# A nanobody interface on a Streptomyces DUF3052 family protein

The starting design is a nanobody (VHH) that sits across a helix of its target, a DUF3052 family protein from Streptomyces, and reaches the neighbouring loops and strands. All structures and binding outcomes here are computational predictions, and none comes from an assay.

Target: MGYAETMRLRAGQAVREIGADDDTDDEIRDDVRRVTGRELLDDTSEEVADAVLWWWREGDGDLVSELTDEAGPLVEGGSIWVLTPRQGKPGHIPVLEMAELADDAGLRVRVATPLGSWTGHDLYRP

Starting design: QVQLVESGGGLVQAGGSLRLSCAASGRISGIKYDGWFRQAPGKERDIVAAIRLSSNRTYYADSVKGRFTISRDNAKNTVYLQMNSLKPEDTAVYYCNATYRSASGRETEESWGQGTQVTVSS

Here is the predicted structure of the unmutated complex.
Amino acid sequence: MGYAETMRLRAGQAVREIGADDDTDDEIRDDVRRVTGRELLDDTSEEVADAVLWWWREGDGDLVSELTDEAGPLVEGGSIWVLTPRQGKPGHIPVLEMAELADDAGLRVRVATPLGSWTGHDLYRP
Amino acid sequence: QVQLVESGGGLVQAGGSLRLSCAASGRISGIKYDGWFRQAPGKERDIVAAIRLSSNRTYYADSVKGRFTISRDNAKNTVYLQMNSLKPEDTAVYYCNATYRSASGRETEESWGQGTQVTVSS
């Protein structure tokens, strides 16, 4: 199962990317572009996203505040995919801690699943 | 390290109940969260319920809210999942997870159990 399929992404969807850096997995990014048929949106885009691809490491900041800000412009029914380094890697955030952080931001975690060397957390507005 | 052993799975008819247990042993003093996940064939491992030890704050997946209850016996270091009004869709291997502070106190670690099968027949 490909990365974008695992994230339930479909052709034509607008996906905003946040937090890309030297440690991001280009295979995940490339698969998302291939499946959606679109470039990833960045912070300059005013388009409302169908989903967010968010590369997050413990220590990057205040996740609750950032989730609160980003959840507002997401289409209804959309997903915020927060990708954290997998267990054993620097910056990992445990799945149960992520669930609590999402709850603090008024969101829910639908699934947490491996995506290569990252763990993808599917956050959504209930 | 923390070792987790699940028990209480089995075969049950729809509408029935089961109680899962997850006993923790080893370096248990640093446990912060206990939780339950489940995985059906061909699907990802979904969060089911979680409890924060310091506050007893709970979290439930929408699909189980009102039917499942997570609880913890702190003296026994055992977390429970009471599953009522079971449906065939609840059929899965159920895993417990503990999130805990490492021996050094600097890092947070996770441990997973081996899983216990729950099968709900129609």

Numbering is sequential along each chain, not by an antibody scheme. In CDR1, binder Y33 lies against target L96, E97 and E100 and hydrogen bonds to E100. In CDR2, binder R52 forms a salt bridge with target E100, and binder R57 with target E100, D103 and D104. Binder Y59 rests on target R108 and hydrogen bonds to the backbone of target V109.

In CDR3, binder T99, T108 and E110 gather around target P94, with E110 also bonding to target Q87 and H92. Framework residue F37 covers target V95 and L96. Each design edits the reference, the best binder so far, which is initially the starting design.

## The target helix and its flanks

Design 1 changes Y to T at position 33 and T to A at position 108. The modelled interaction gets weaker. In the reference, Y33 covers the target helix and T108 touches target P94. Smaller side chains plausibly cover less of these surfaces, but the variant cannot be placed reliably.

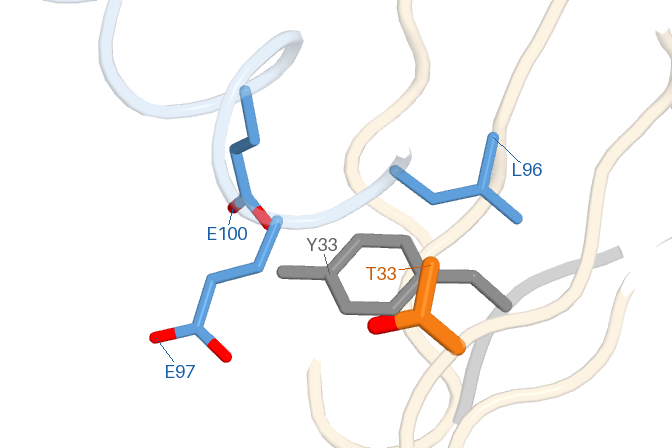
Y to T at position 33 beside target L96, E97 and E100, with the old side chain gray, the new one orange and target residues blue. Dashes in these pictures mark polar contacts in a single prediction; only those that persist from model to model count as bonds in the text.

Design 2 combines K to I at position 32, T to P at position 108 and E to K at position 110, and the predicted interaction weakens. Binder K32 only grazes target E97, whereas E110 hydrogen bonds to target H92. Reversing the charge at 110 may disrupt that bond, although no dependable pose shows this.

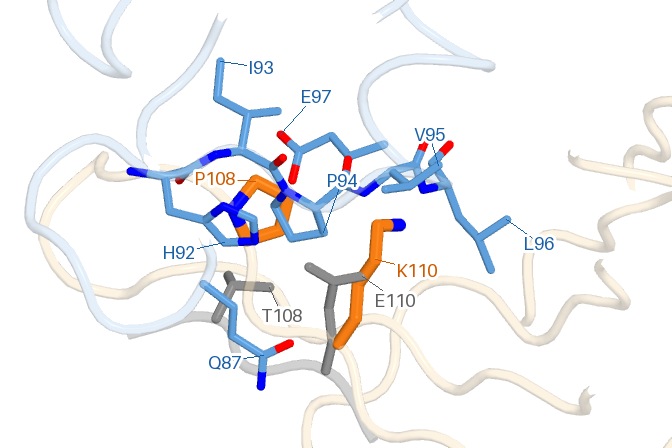
The edits to K110 and P108, overlaid on the reference pose near target Q87, H92 and P94.

Design 3 carries G to S at position 35 and R to H at position 57. The result is a weaker modelled interaction. Histidine is shorter than arginine and mostly neutral, so it probably cannot replace the salt bridges to target E100, D103 and D104. The new contacts are uncertain, including any between binder S35 and target L96.

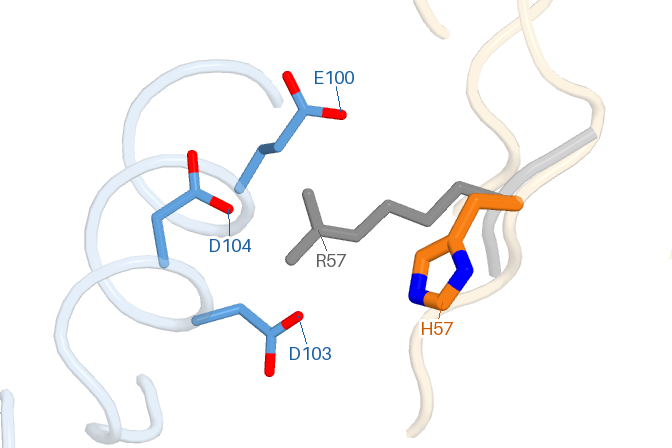
R to H at position 57, overlaid on the reference pose near target E100, D103 and D104.

Design 4 changes A to S at position 50, Y to A at position 59 and E to R at position 110. Predicted binding is weaker. The edits remove the ring resting on target R108 and reverse the charge beside target H92. Either could matter, and the variant has no trustworthy pose.

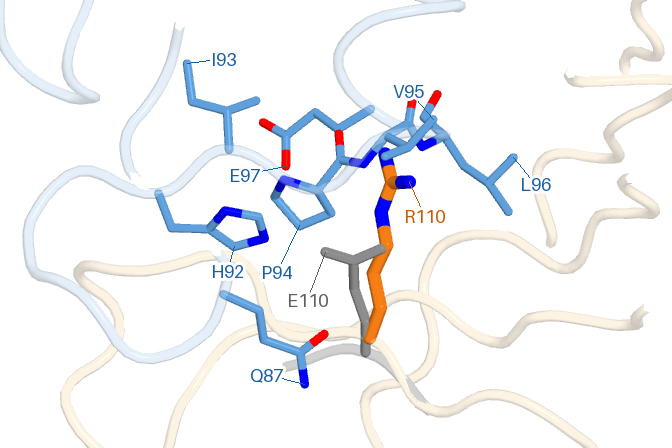
E to R at position 110, overlaid on the reference pose near target Q87, H92 and P94.

Design 5 makes the edits K to E at position 32, Y to F at position 33 and T to P at position 108. The modelled interaction gets stronger, and this design becomes the reference. Binder F33 keeps the packing on target L96, E97 and E100 without tyrosine's hydrogen bond, which suggests that the hydroxyl is dispensable. Binder P108 still meets target P94, while E32 has no lasting contact. No single edit can be credited.

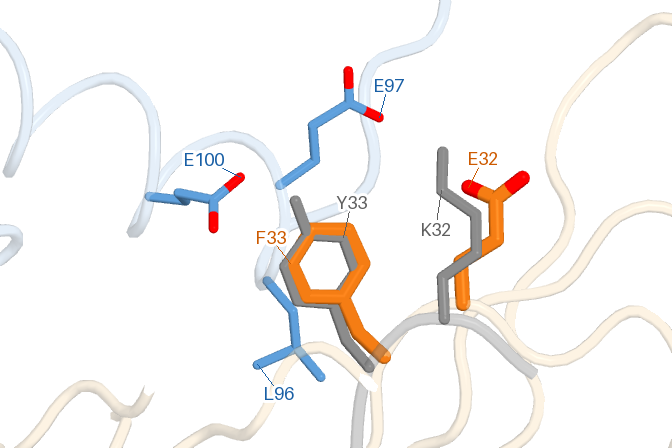
The edits to F33 and E32, with target L96, E97 and E100.

## CDR2 and the acidic patch

Design 6 pairs R to K at position 52 with E to G at position 110, and the modelled interaction becomes much weaker. Lysine keeps the charge that pairs with target E100, though with a different geometry. Glycine removes the side chain that, in this reference, bonds to target H92 and the backbone of target V95. That loss is a plausible cause, but the new pose is unresolved.

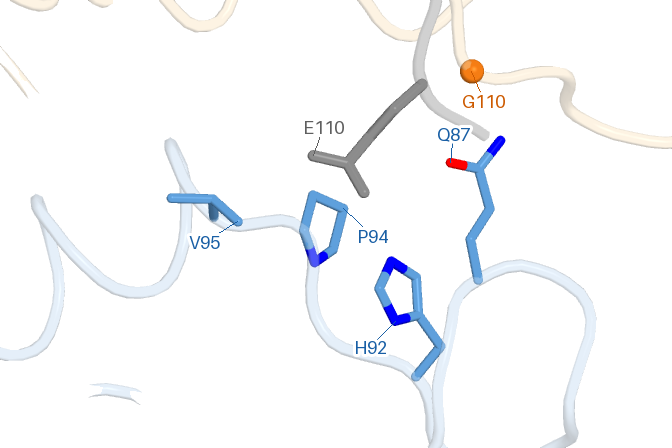
E to G at position 110, overlaid on the reference pose near target Q87, H92, P94 and V95.

Design 7 changes R to K at position 52, R to L at position 57 and Y to F at position 59. The predicted interaction weakens sharply. No reliable pose emerges, but leucine cannot form salt bridges with the target's acidic patch, and phenylalanine lacks the hydroxyl that presumably bonds to the backbone of target V109.

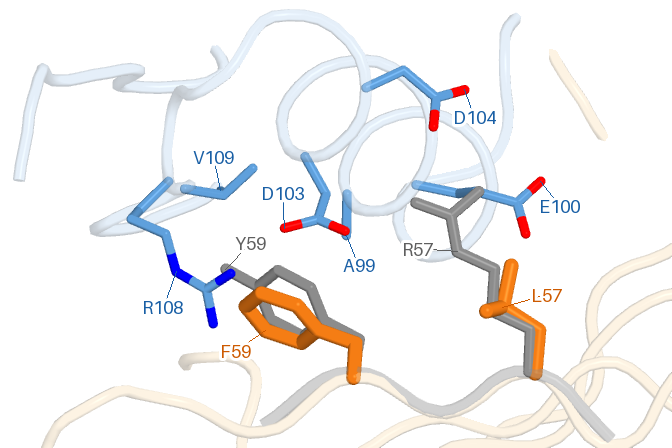
The edits to F59 and L57, overlaid on the reference pose near target E100, D103, D104 and V109.

Design 8 combines R to H at position 52, E to N at position 107 and P to I at position 108. Computed binding gets weaker. Binder H52 makes a hydrogen bond to target E100 in place of a salt bridge, which may account for the decline. Binder I108 retains target P94, but N107 loses a faint contact with the target's 89 to 92 loop, and framework E44 leaves target T113.

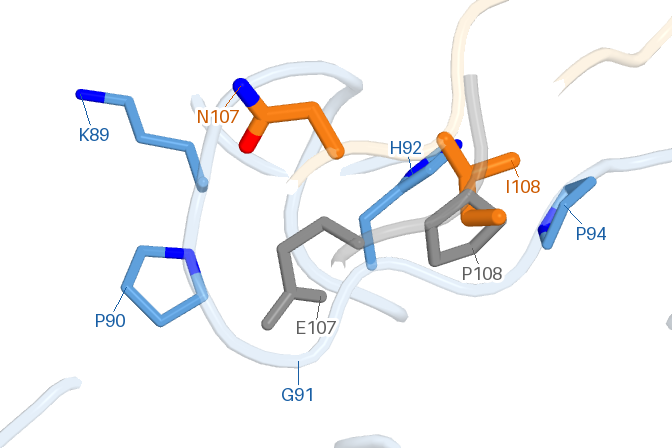
The edits to I108 and N107, with target K89, P90, G91, H92 and P94.

Design 9 carries F to W at position 33, R to P at position 57 and Y to D at position 59. A far weaker modelled interaction follows. Proline removes the charge facing the acidic patch, and aspartate puts a negative charge where tyrosine touches target D103. Repulsion is plausible, but without a credible pose neither this nor the fit of the larger W33 can be judged.

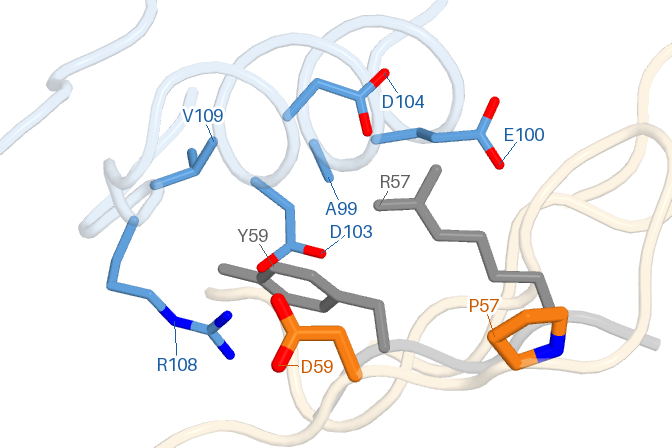
The edits to D59 and P57, overlaid on the reference pose near target E100, D103, D104 and R108.

Design 10 changes F to P at position 33, G to K at position 35, R to N at position 57 and Y to F at position 59. The predicted interaction is much weaker. The binder gives up both its ring on the target helix and R57's charge, while adding a long side chain near target L96. Its placement is uncertain, and these effects cannot be separated.

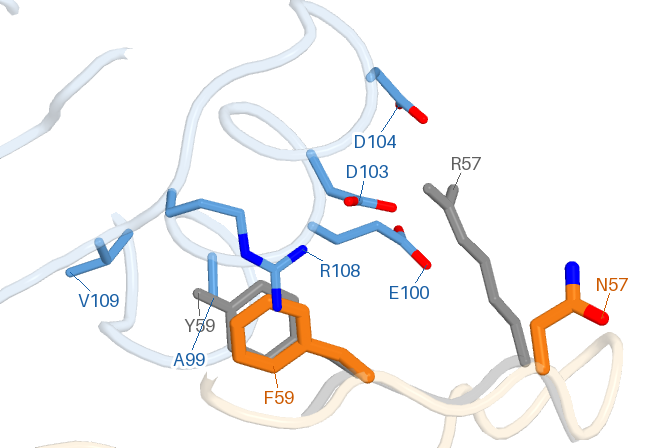
The edits to F59 and N57, overlaid on the reference pose near target E100, D103, D104 and R108.

## CDR1 beside target L96

Design 11 pairs D to M at position 34 with G to Y at position 35. The modelled interaction weakens greatly. Both original residues only brush target L96. A bulky ring replacing glycine may crowd the interface or disturb the nanobody itself, though there is no dependable pose to confirm either.

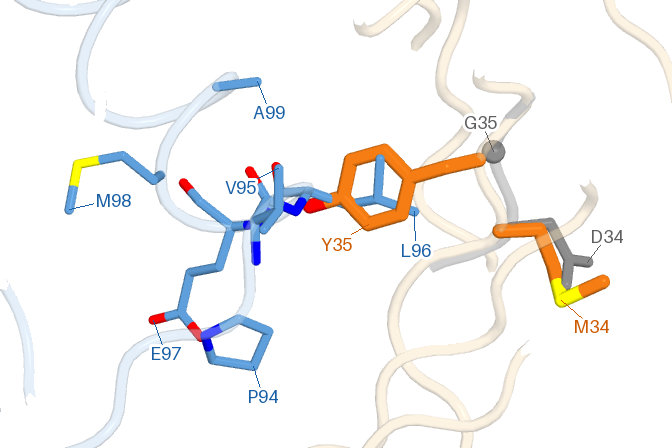
The edits to Y35 and M34, overlaid on the reference pose near target P94 through A99.

Design 12 pairs D to L at position 34 with R to G at position 106. The modelled interaction strengthens, and both edits enter the reference. Binder L34 still only brushes target L96, and position 106 has no stable contact before or after. Elsewhere, binder E109 gains packing on target H92, while binder N97 and P108 lose target L96 and P94, respectively. The contacts do not explain the gain.

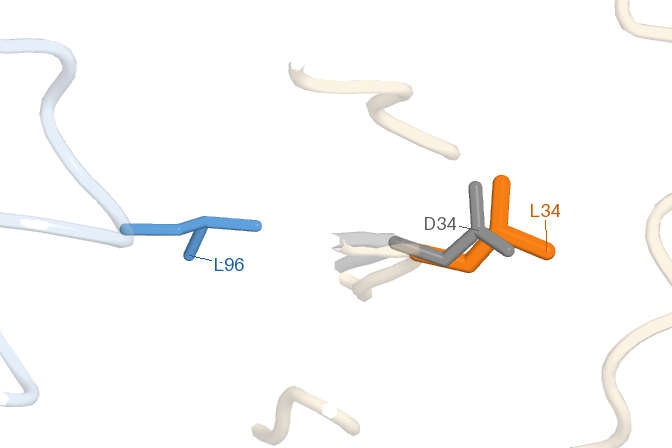
D to L at position 34, beside target L96.

Design 13 changes F to R at position 33, T to A at position 99, A to P at position 103 and G to T at position 105. Predicted binding is about the same, so the reference stays. Binder R33 lies along target L96 and E97 and forms a salt bridge with target E100, suggesting that a long, positively charged side chain can substitute for the ring. Binder A99 keeps target P94, and the other edited residues make no persistent contact.

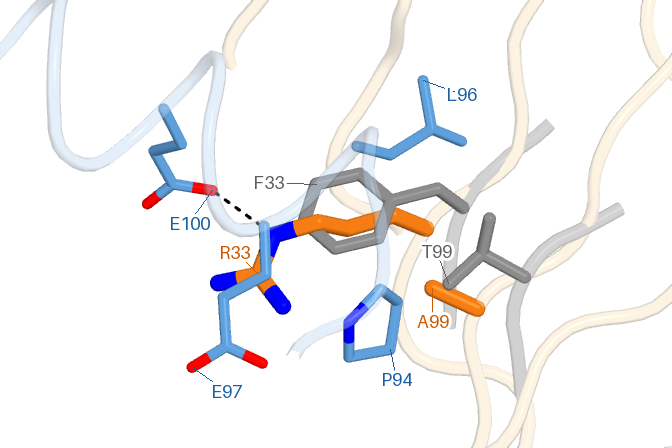
The edits to R33 and A99, with target P94, L96, E97 and E100.

## The target's loops and strand edge

Design 14 changes E to T at position 109 and E to L at position 110, giving a much weaker modelled interaction. In the reference, binder E109 rests against target H92 and P94, and E110 bonds to target H92 and the V95 backbone. Leucine's side chain cannot make these hydrogen bonds, a likely cost, although the variant's pose is unresolved.

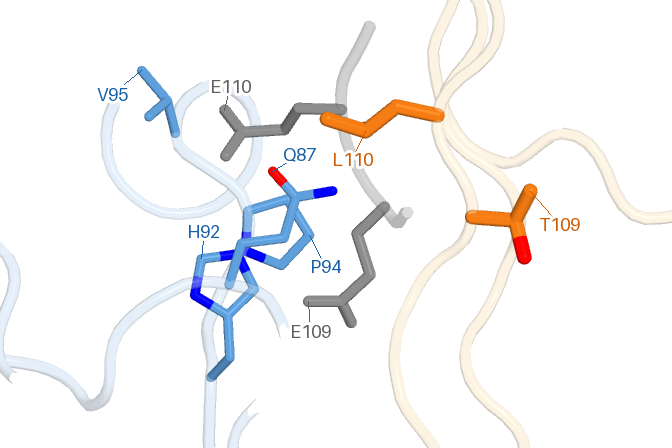
The edits to L110 and T109, with target Q87, H92, P94 and V95.

Design 15 combines S to V at position 104 with E to L at positions 107 and 109. The predicted interaction is essentially unchanged, and the edits are not kept. Binder L109 touches target P94 and bonds through its backbone to target Q87, while V104 and L107 find no steady partner. Position 109 therefore seems not to need its charge.

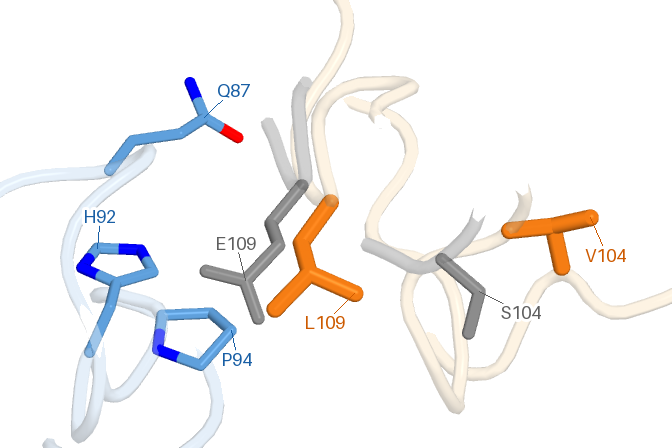
The edits to L109 and V104, with target Q87, H92 and P94.

Design 16 carries L to V at position 53, T to A at position 99 and E to L at positions 107 and 109. The modelled interaction gets stronger, making this the reference. Binder L107 now reaches target G88, L109 covers target H92 and P94, and binder A99 stays on target P94. Binder R52, N97 and S102 gain packing on target E100, L96 and E58, respectively. Only the edit at 53 is absent from designs 13 and 15, and V53 has no stable contact, so the benefit may be indirect or depend on the combination.

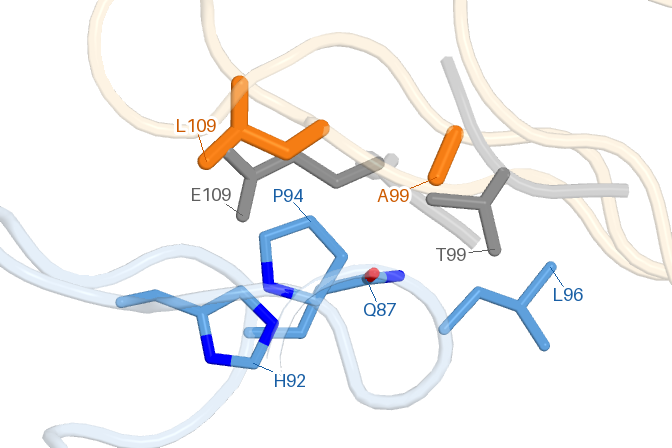
The edits to L109 and A99, with target Q87, H92, P94 and L96.

Design 17 changes F to Q at position 33, R to K at position 57, Y to W at position 59 and L to V at position 109. The predicted interaction gets weaker. The pose shifts, with binder W59 settling against target V95, L96, A99 and V109. Binder Q33 keeps only target L96, K57 pairs only with target E100, and binder V109 leaves target H92 and P94. These losses apparently outweigh the tryptophan's new packing.

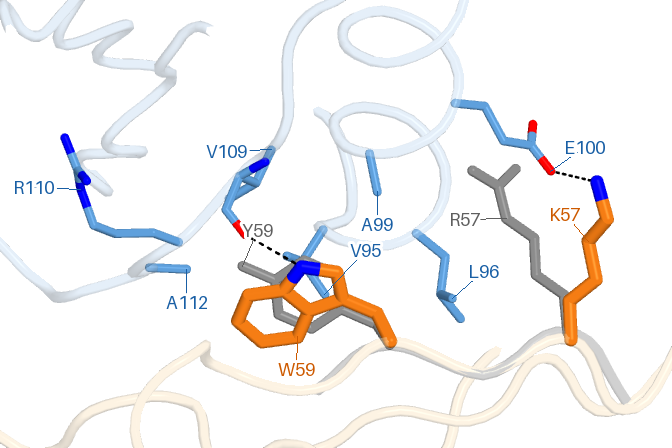
The edits to W59 and K57 near target V95, L96, E100 and V109, with the old binder overlaid on the new pose.

## The interface as a whole

Design 16 is the best overall. Its modelled interaction is much stronger than that of the starting design, and its interface is predicted with moderate confidence. It carries E32, F33 and P108 from design 5, L34 and G106 from design 12, and its own V53, A99, L107 and L109.

Final design: QVQLVESGGGLVQAGGSLRLSCAASGRISGIEFLGWFRQAPGKERDIVAAIRVSSNRTYYADSVKGRFTISRDNAKNTVYLQMNSLKPEDTAVYYCNAAYRSASGGLPLESWGQGTQVTVSS

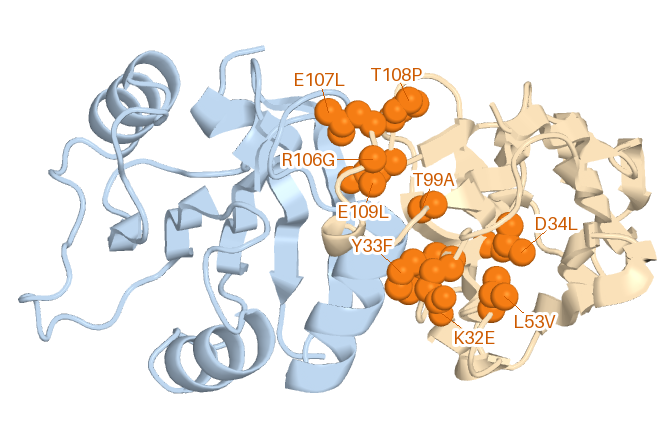
The final complex, with the target pale blue, the binder pale orange and side chains that differ from the start as orange spheres.

The predictions favor a binder that covers target V95 and L96 with nonpolar groups and meets target E100, D103 and D104 with positive charge. Binder F33, F37, I47 and A50 provide the cover, and arginine also appears tolerable at 33. Arginines at 52 and 57 supply the charge, while tyrosine at 59 spans the helix and target R108. At the target loop around H92 and P94, the preference is for hydrogen-bonding glutamate at binder position 110, with leucine accepted at 107 and 109.

The predictions argue against replacing binder R52, R57, Y59 or E110, or enlarging G35. Every design that does so has a weaker modelled interaction, although each contains other edits, so the importance of any single position remains an inference.